A helical glutamate, set among aromatic and aliphatic side chains, was the most distinctive residue of the site on the target, a DUF910 domain-containing protein from Streptococcaceae.

Target sequence: MKTLYDVQEFLKKRGYINLFSDRKDAIYFMAQELKAQYDAGLIPDNKEYFTADLILRREYRLESEKKS

Starting nanobody, numbered sequentially along its chain: QVQLVESGGALVQPGGSLRLSCAASGFTSGVLSDRWYRQAPGKEREWVAAIFYPYGITTYEDSVKGRFTISRDDARNTVYLQMNSLKPEDTAVYYCAAVALVSAGLSDRPIIVYHWGQGTQVTVSS

The two are predicted to dock like this:
Amino acid sequence: MKTLYDVQEFLKKRGYINLFSDRKDAIYFMAQELKAQYDAGLIPDNKEYFTADLILRREYRLESEKKS
Amino acid sequence: QVQLVESGGALVQPGGSLRLSCAASGFTSGVLSDRWYRQAPGKEREWVAAIFYPYGITTYEDSVKGRFTISRDDARNTVYLQMNSLKPEDTAVYYCAAVALVSAGLSDRPIIVYHWGQGTQVTVSS
Repeated sequence: MKTLYDVQEFLKKRGYINLFSDRKDAIYFMAQELKAQYDAGLIPDNKEYFTADLILRREYRLESEKKS
Repeated sequence: QVQLVESGGALVQPGGSLRLSCAASGFTSGVLSDRWYRQAPGKEREWVAAIFYPYGITTYEDSVKGRFTISRDDARNTVYLQMNSLKPEDTAVYYCAAVALVSAGLSDRPIIVYHWGQGTQVTVSS
């Protein structure tokens, strides 16, 4: 798991699809979904959670810089 | 107070059909999605199907596509899972979940919260 696309596919296989047209919003709600699933015990591999969370945080920052 | 109650779990033969129901009550905020999860003995709870609002978009885990159908009756506030061509691998406790957007007082942006039912047992055995 290395890219935003990988996180998108990870969440899609876990029942989440993106309904948001704004890319920054899409990343935000992916992070909320990821955390909600982790807190609910749906992501038993902690490494996958932390890797996905790190990617989403990095991509959110990069997307925020593009919209300046 | 949010409550979800699953029903319809049973023992069925391979190739059989079963319809699960999830009756919801007590919701006062927006529901983004209703979903079905399942948990087999000794395994983690896994996603099966989802219906998203407001457009009613449905999605399915690959192993159930073409066999399972998620639907909603808005008048009864009830979500269904129609399960056809059942296999022994489908044996599990099935849980419904309501996934809601909730405004946290500390942020301008909502958070995602899961509400769970208690589960209903589906057993597929010859």

That glutamate, target E33, formed a salt bridge with binder R35 in CDR1 and a hydrogen bond with binder Y114 in CDR3. CDR3 also lay along target Y28 to Q37, CDR2 met the target loop around I17, and the framework covered target L42. All structures were computed, so every effect on binding is a prediction and not a measurement. The best design at each stage served as the parent sequence.

## Variant 1: charge reversals

R35E+R109E+I112Y sharply reduced predicted binding, and no reliable pose emerged. Glutamate at binder position 35 probably repelled target E33, though changes to R109, beside target Y28, and I112, against the target helix, may also have contributed.

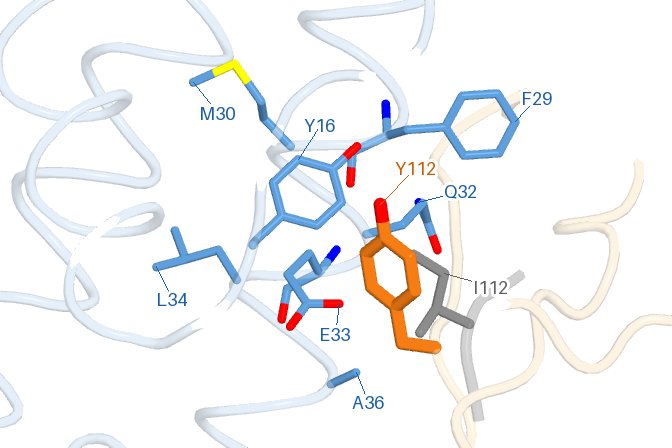
I112Y overlaid on the earlier pose near target F29, Q32, E33 and A36, with the old side chain gray, the new orange and the target blue. Here and below, any dashes link polar atoms that lie close in one sampled model; the text follows the consensus of the predictions, so the two can differ.

## Variant 2: branched side chains

L32I+S107T was predicted to be beneficial and was carried forward. In CDR1, L32 had grazed target L19, whereas I32 made no lasting contact. CDR3 position 107 had none before or after, leaving the gain unexplained.

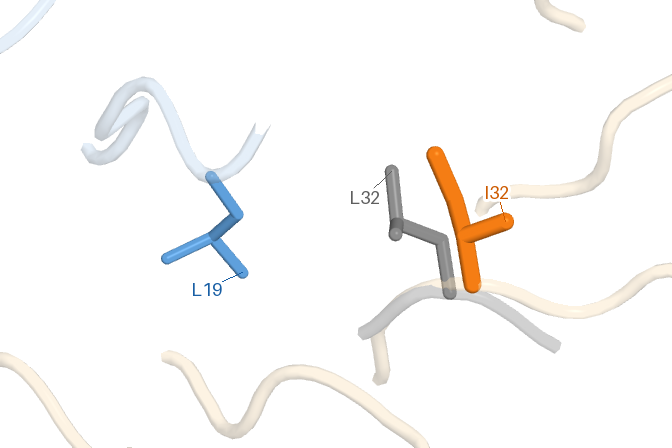
L32I near target L19.

## Variant 3: neighbors in CDR3

With R109K+P110A, predicted affinity decreased. Lysine still rested against target Y28, and alanine kept the backbone hydrogen bond to it. Proline's contact with target F29 disappeared, suggesting that its ring had supplied useful nonpolar surface or rigidity.

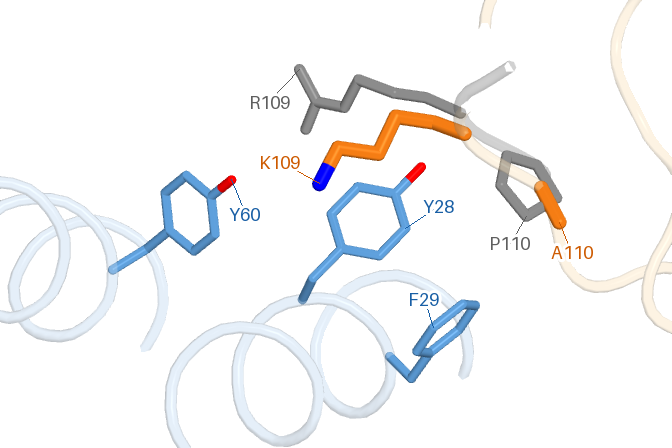
R109K+P110A beside target Y28, F29 and Y60.

## Variant 4: two aromatic positions

F52W+Y114G was much less likely to bind, by the model. In CDR2, tryptophan preserved the contacts with target Y16, I17 and L19. Glycine gave up tyrosine's hydrogen bond to target E33 and its packing against E33, A36, Q37 and L42, making it the likelier cause.

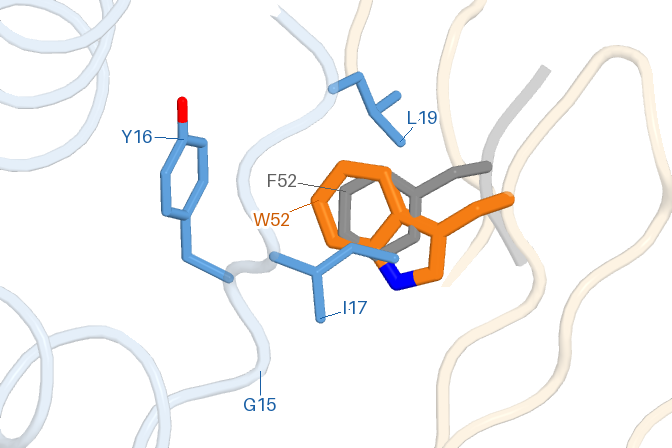
F52W beside target Y16, I17 and L19.

## Variant 5: nonpolar substitutions

R35F+F52I+Y114I was predicted to be strongly deleterious, and the binder could not be placed reliably. Both polar partners of target E33 had become hydrocarbons, which would plausibly leave its charge uncompensated.

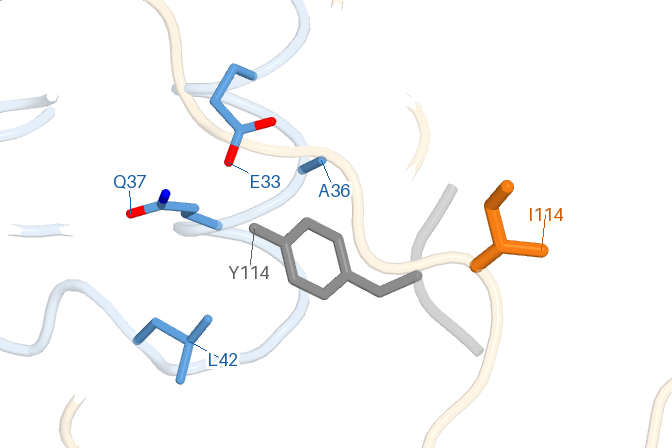
Y114I overlaid on the earlier pose near target E33, A36, Q37 and L42.

## Variant 6: a relocated tyrosine

Predicted affinity fell steeply with R35Y+Y114V, again without a dependable pose. A neutral hydroxyl at binder position 35 apparently could not replace the arginine and tyrosine that had engaged target E33.

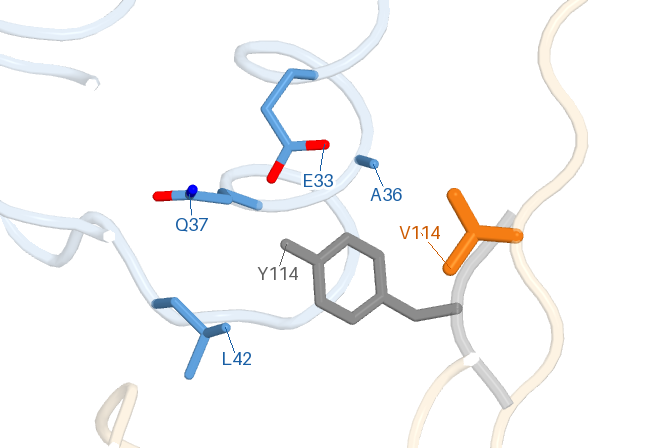
Y114V near target E33, A36, Q37 and L42.

## Variant 7: phenol to indole

F52I+Y114W greatly reduced predicted binding. Tryptophan covered the same target residues as tyrosine but lacked the hydrogen bond to E33, while I52 no longer reached target Y16. Binder R109 also approached target K24, a possible source of repulsion.

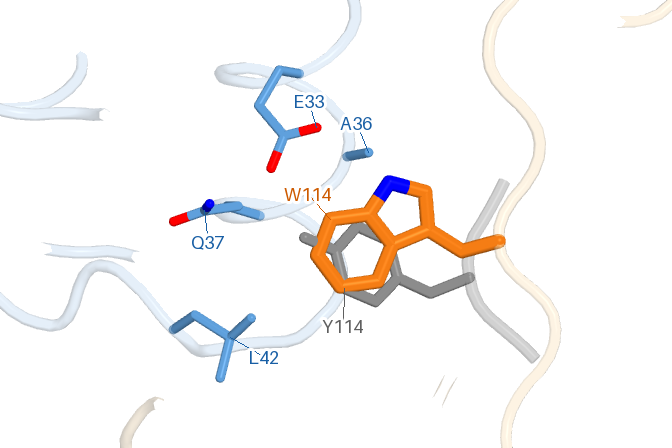
Y114W against target E33, A36, Q37 and L42.

## Variant 8: leucine and serine

I57L+R109S was predicted to be deleterious. In CDR2, leucine turned a glancing contact with target I17 into a firmer one, and serine still met target Y28. Serine offers an aromatic ring less surface than arginine does, but the contacts gave no clear explanation.

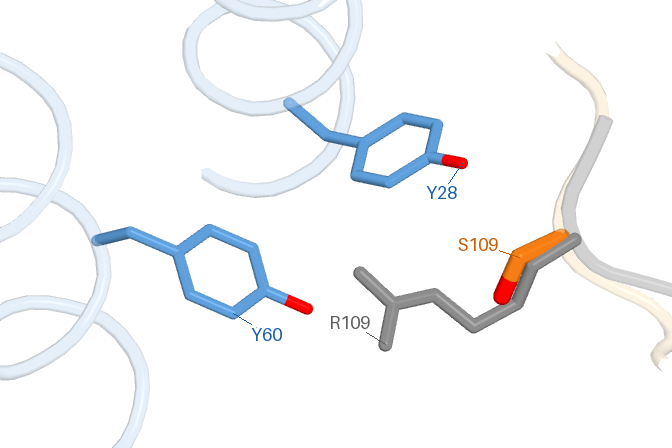
R109S near target Y28 and Y60.

## Variant 9: across CDR1 and CDR2

The model made R35H+F52M+T59N far less likely to bind and found no convincing pose. Histidine, short and mostly neutral, probably could not sustain the salt bridge to target E33. The other mutations altered side chains that had rested on target I17.

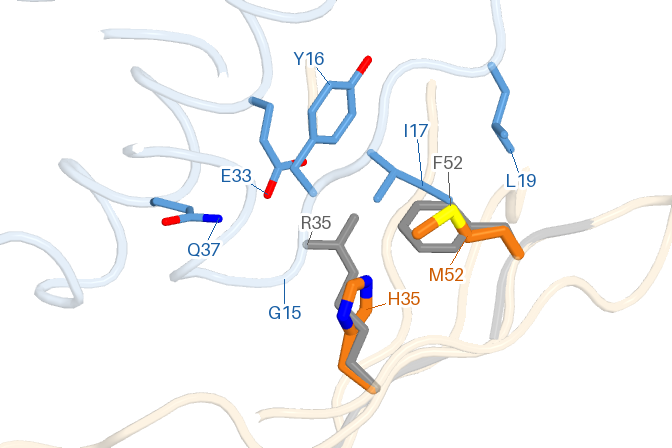
R35H+F52M overlaid on the earlier pose near target Y16, I17, L19 and E33.

## Variant 10: two peripheral isoleucines

I57V+I111Y markedly decreased predicted affinity. Valine settled against target I17, and tyrosine in CDR3 merely brushed target Q32, as isoleucine had. These contacts did not explain so large a loss.

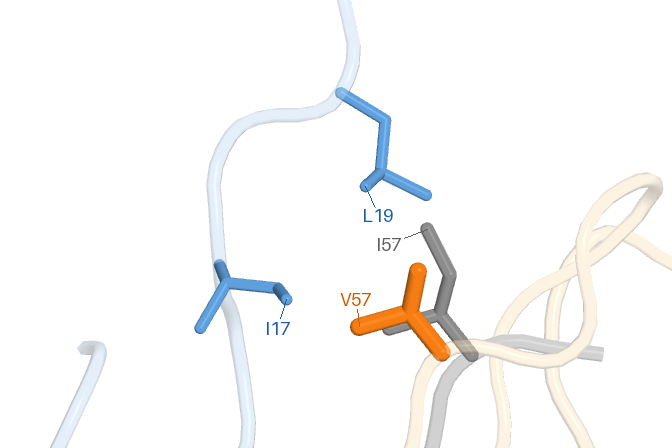
I57V beside target I17 and L19.

## Variant 11: bulk and polarity

Predicted binding dropped sharply with I57W+L101N. Tryptophan lay against target L19, which binder F52 ceased to contact. In CDR3, asparagine lost leucine's contact with target F29, consistent with a polar amide being poorly suited to that ring.

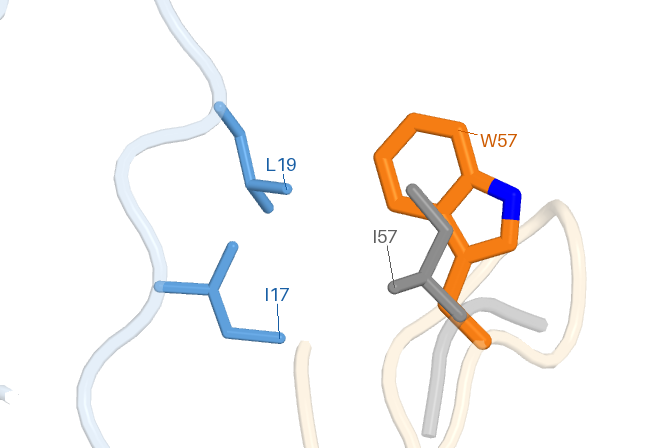
I57W near target I17 and L19.

## Variant 12: smaller side chains

I112T+Y114V was predicted to be highly deleterious. Threonine kept target Q32 but lost E33 and A36, while valine only skimmed target A36 and could not donate tyrosine's hydrogen bond. Both seemed too short to cover the helix.

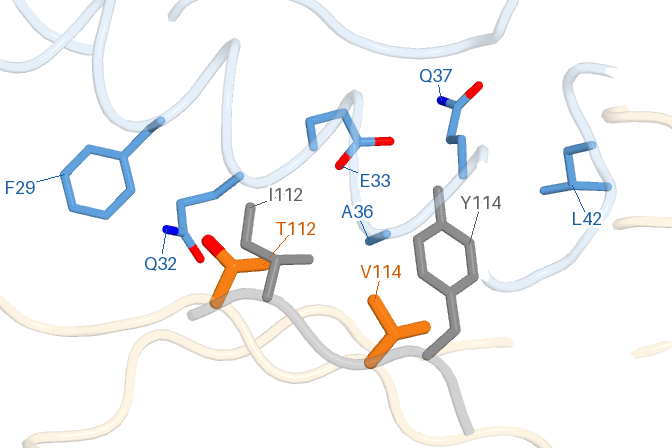
I112T+Y114V facing target Q32, E33, A36 and L42.

## Variant 13: isoleucine and glycine

L101I+D108G improved predicted binding and entered the parent sequence. Isoleucine retained target F29 and also reached F20, while position 108 remained without stable contact. Binder P110 gained packing against target Y28, and binder I112 against target F29. CDR3 apparently fitted the aromatic patch more closely, though neither mutation could be credited alone.

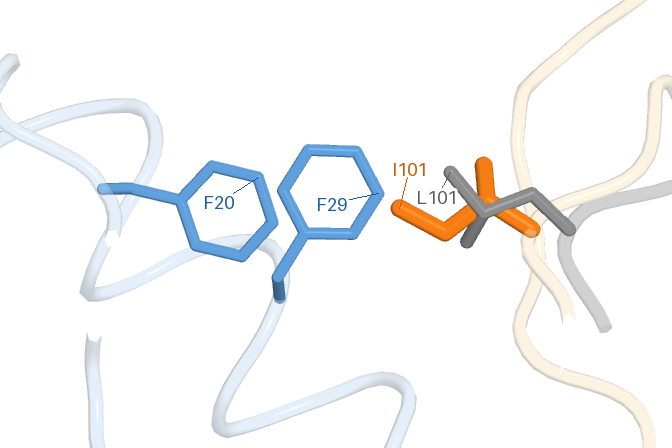
L101I against target F20 and F29.

## Variant 14: small polar residues

R109S+Y114N greatly decreased predicted affinity and left the pose uncertain. In the parent sequence, Y114 hydrogen-bonded to target E33 and Q37. Asparagine can also donate hydrogen bonds, but probably lacked the reach and nonpolar surface, and shortening R109 beside target Y28 may have added to the cost.

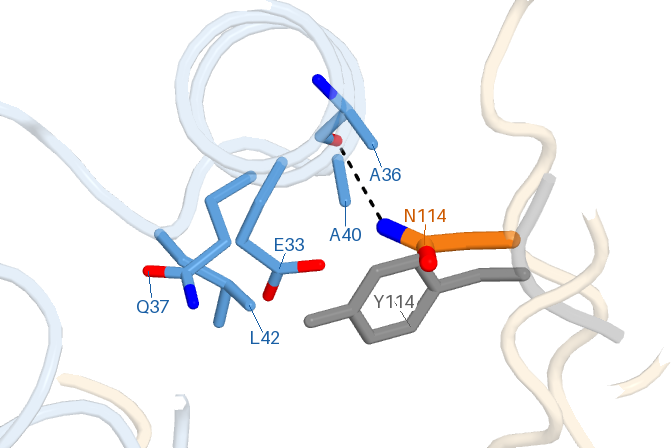
Y114N near target E33, A36, Q37 and L42.

## Variant 15: methionine and lysine

A50M+R109K was much less likely to bind, by the model. Lysine kept the contact with target Y28. In CDR2, methionine pressed against target G15 and I17, where alanine had only grazed G15. Binder P54 and Y55 gained loop contacts, but F52 lost target Y16 and Y114 lost target Q37, suggesting that the added bulk shifted the binder.

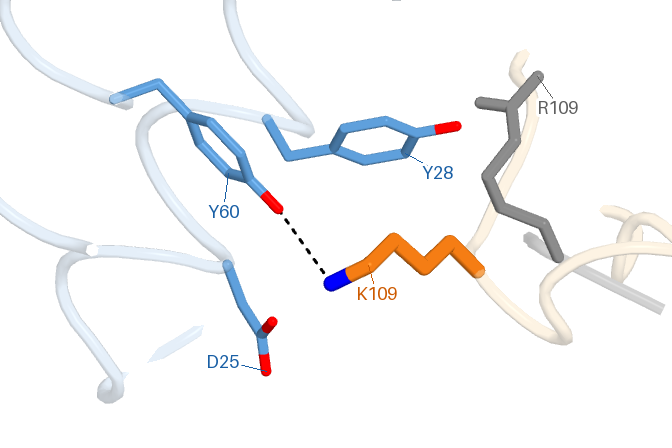
R109K near target D25, Y28 and Y60, with the old binder overlaid on the new pose.

## Variant 16: prolines in CDR3

Predicted affinity increased with A100P+S103P+G105P, and all three mutations were retained. None of these positions held a stable target contact before or after. Binder I57 settled onto target I17, while Y114 lost its packing against target E33 but kept the hydrogen bond. Proline restricts backbone motion, so the loop may have been preorganized for binding.

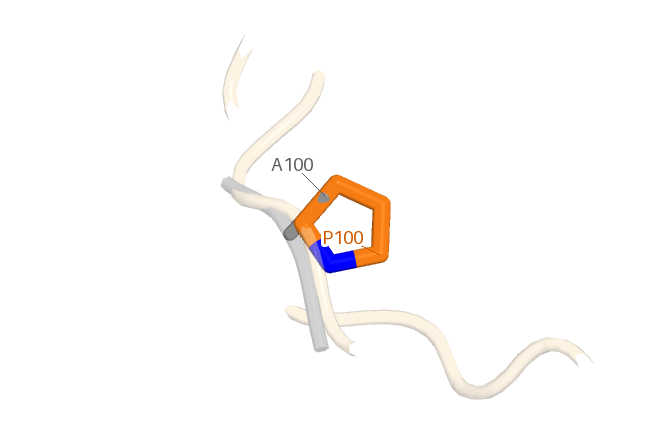
A100P, with no target residue close enough to draw.

## Variant 17: exchanges of polarity

T59L+I111N strongly reduced predicted binding. Leucine added target K12 and G15 to threonine's contact with I17, and asparagine remained peripheral. Binder I112 gained a backbone hydrogen bond to target Q32 but lost A36, and binder P110 lost packing against target Y28. The new contacts may have come at the expense of the CDR3 fit.

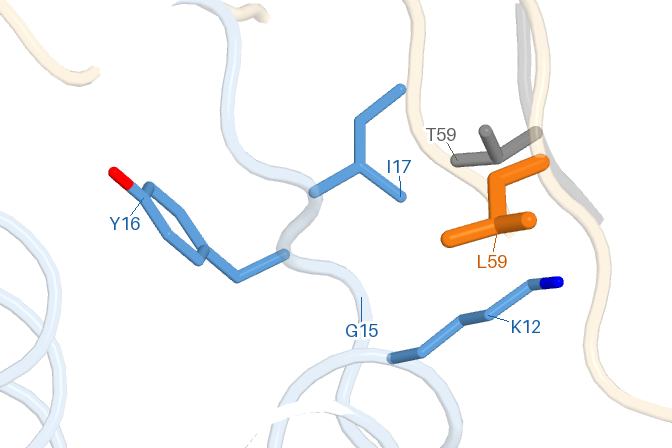
T59L beside target K12, G15, Y16 and I17.

## The resulting design

Variant 16 was the best overall. It carried L32I+A100P+L101I+S103P+G105P+S107T+D108G, and its predicted binding was greatly improved over the start, with a confidently modeled interface.

Final sequence: QVQLVESGGALVQPGGSLRLSCAASGFTSGVISDRWYRQAPGKEREWVAAIFYPYGITTYEDSVKGRFTISRDDARNTVYLQMNSLKPEDTAVYYCAAVPIVPAPLTGRPIIVYHWGQGTQVTVSS

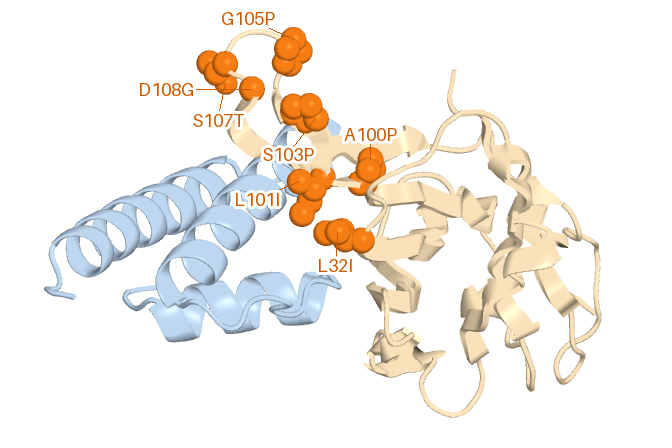
The final complex, with the target pale blue, the binder pale orange and the mutated side chains as orange spheres.

The predictions favored a binder that met target E33 with a long cation, R35, and an aromatic hydroxyl, Y114. Every variant altering either fared far worse, although each carried more than one mutation. Around that polar center, nonpolar I101, P110 and I112 covered target F29 and its helix, while F52, I57 and T59 met target I17. In the framework, W47 lay against target K13 to G15, and Y37, R45 and W116 surrounded target L42.

The models disfavored small or polar replacements at binder positions 101, 110 and 112, as well as every combination that changed R109 or CDR2, even when contacts were added. They favored keeping the contact chemistry, with conservative substitutions and with proline or glycine at CDR3 positions outside the interface.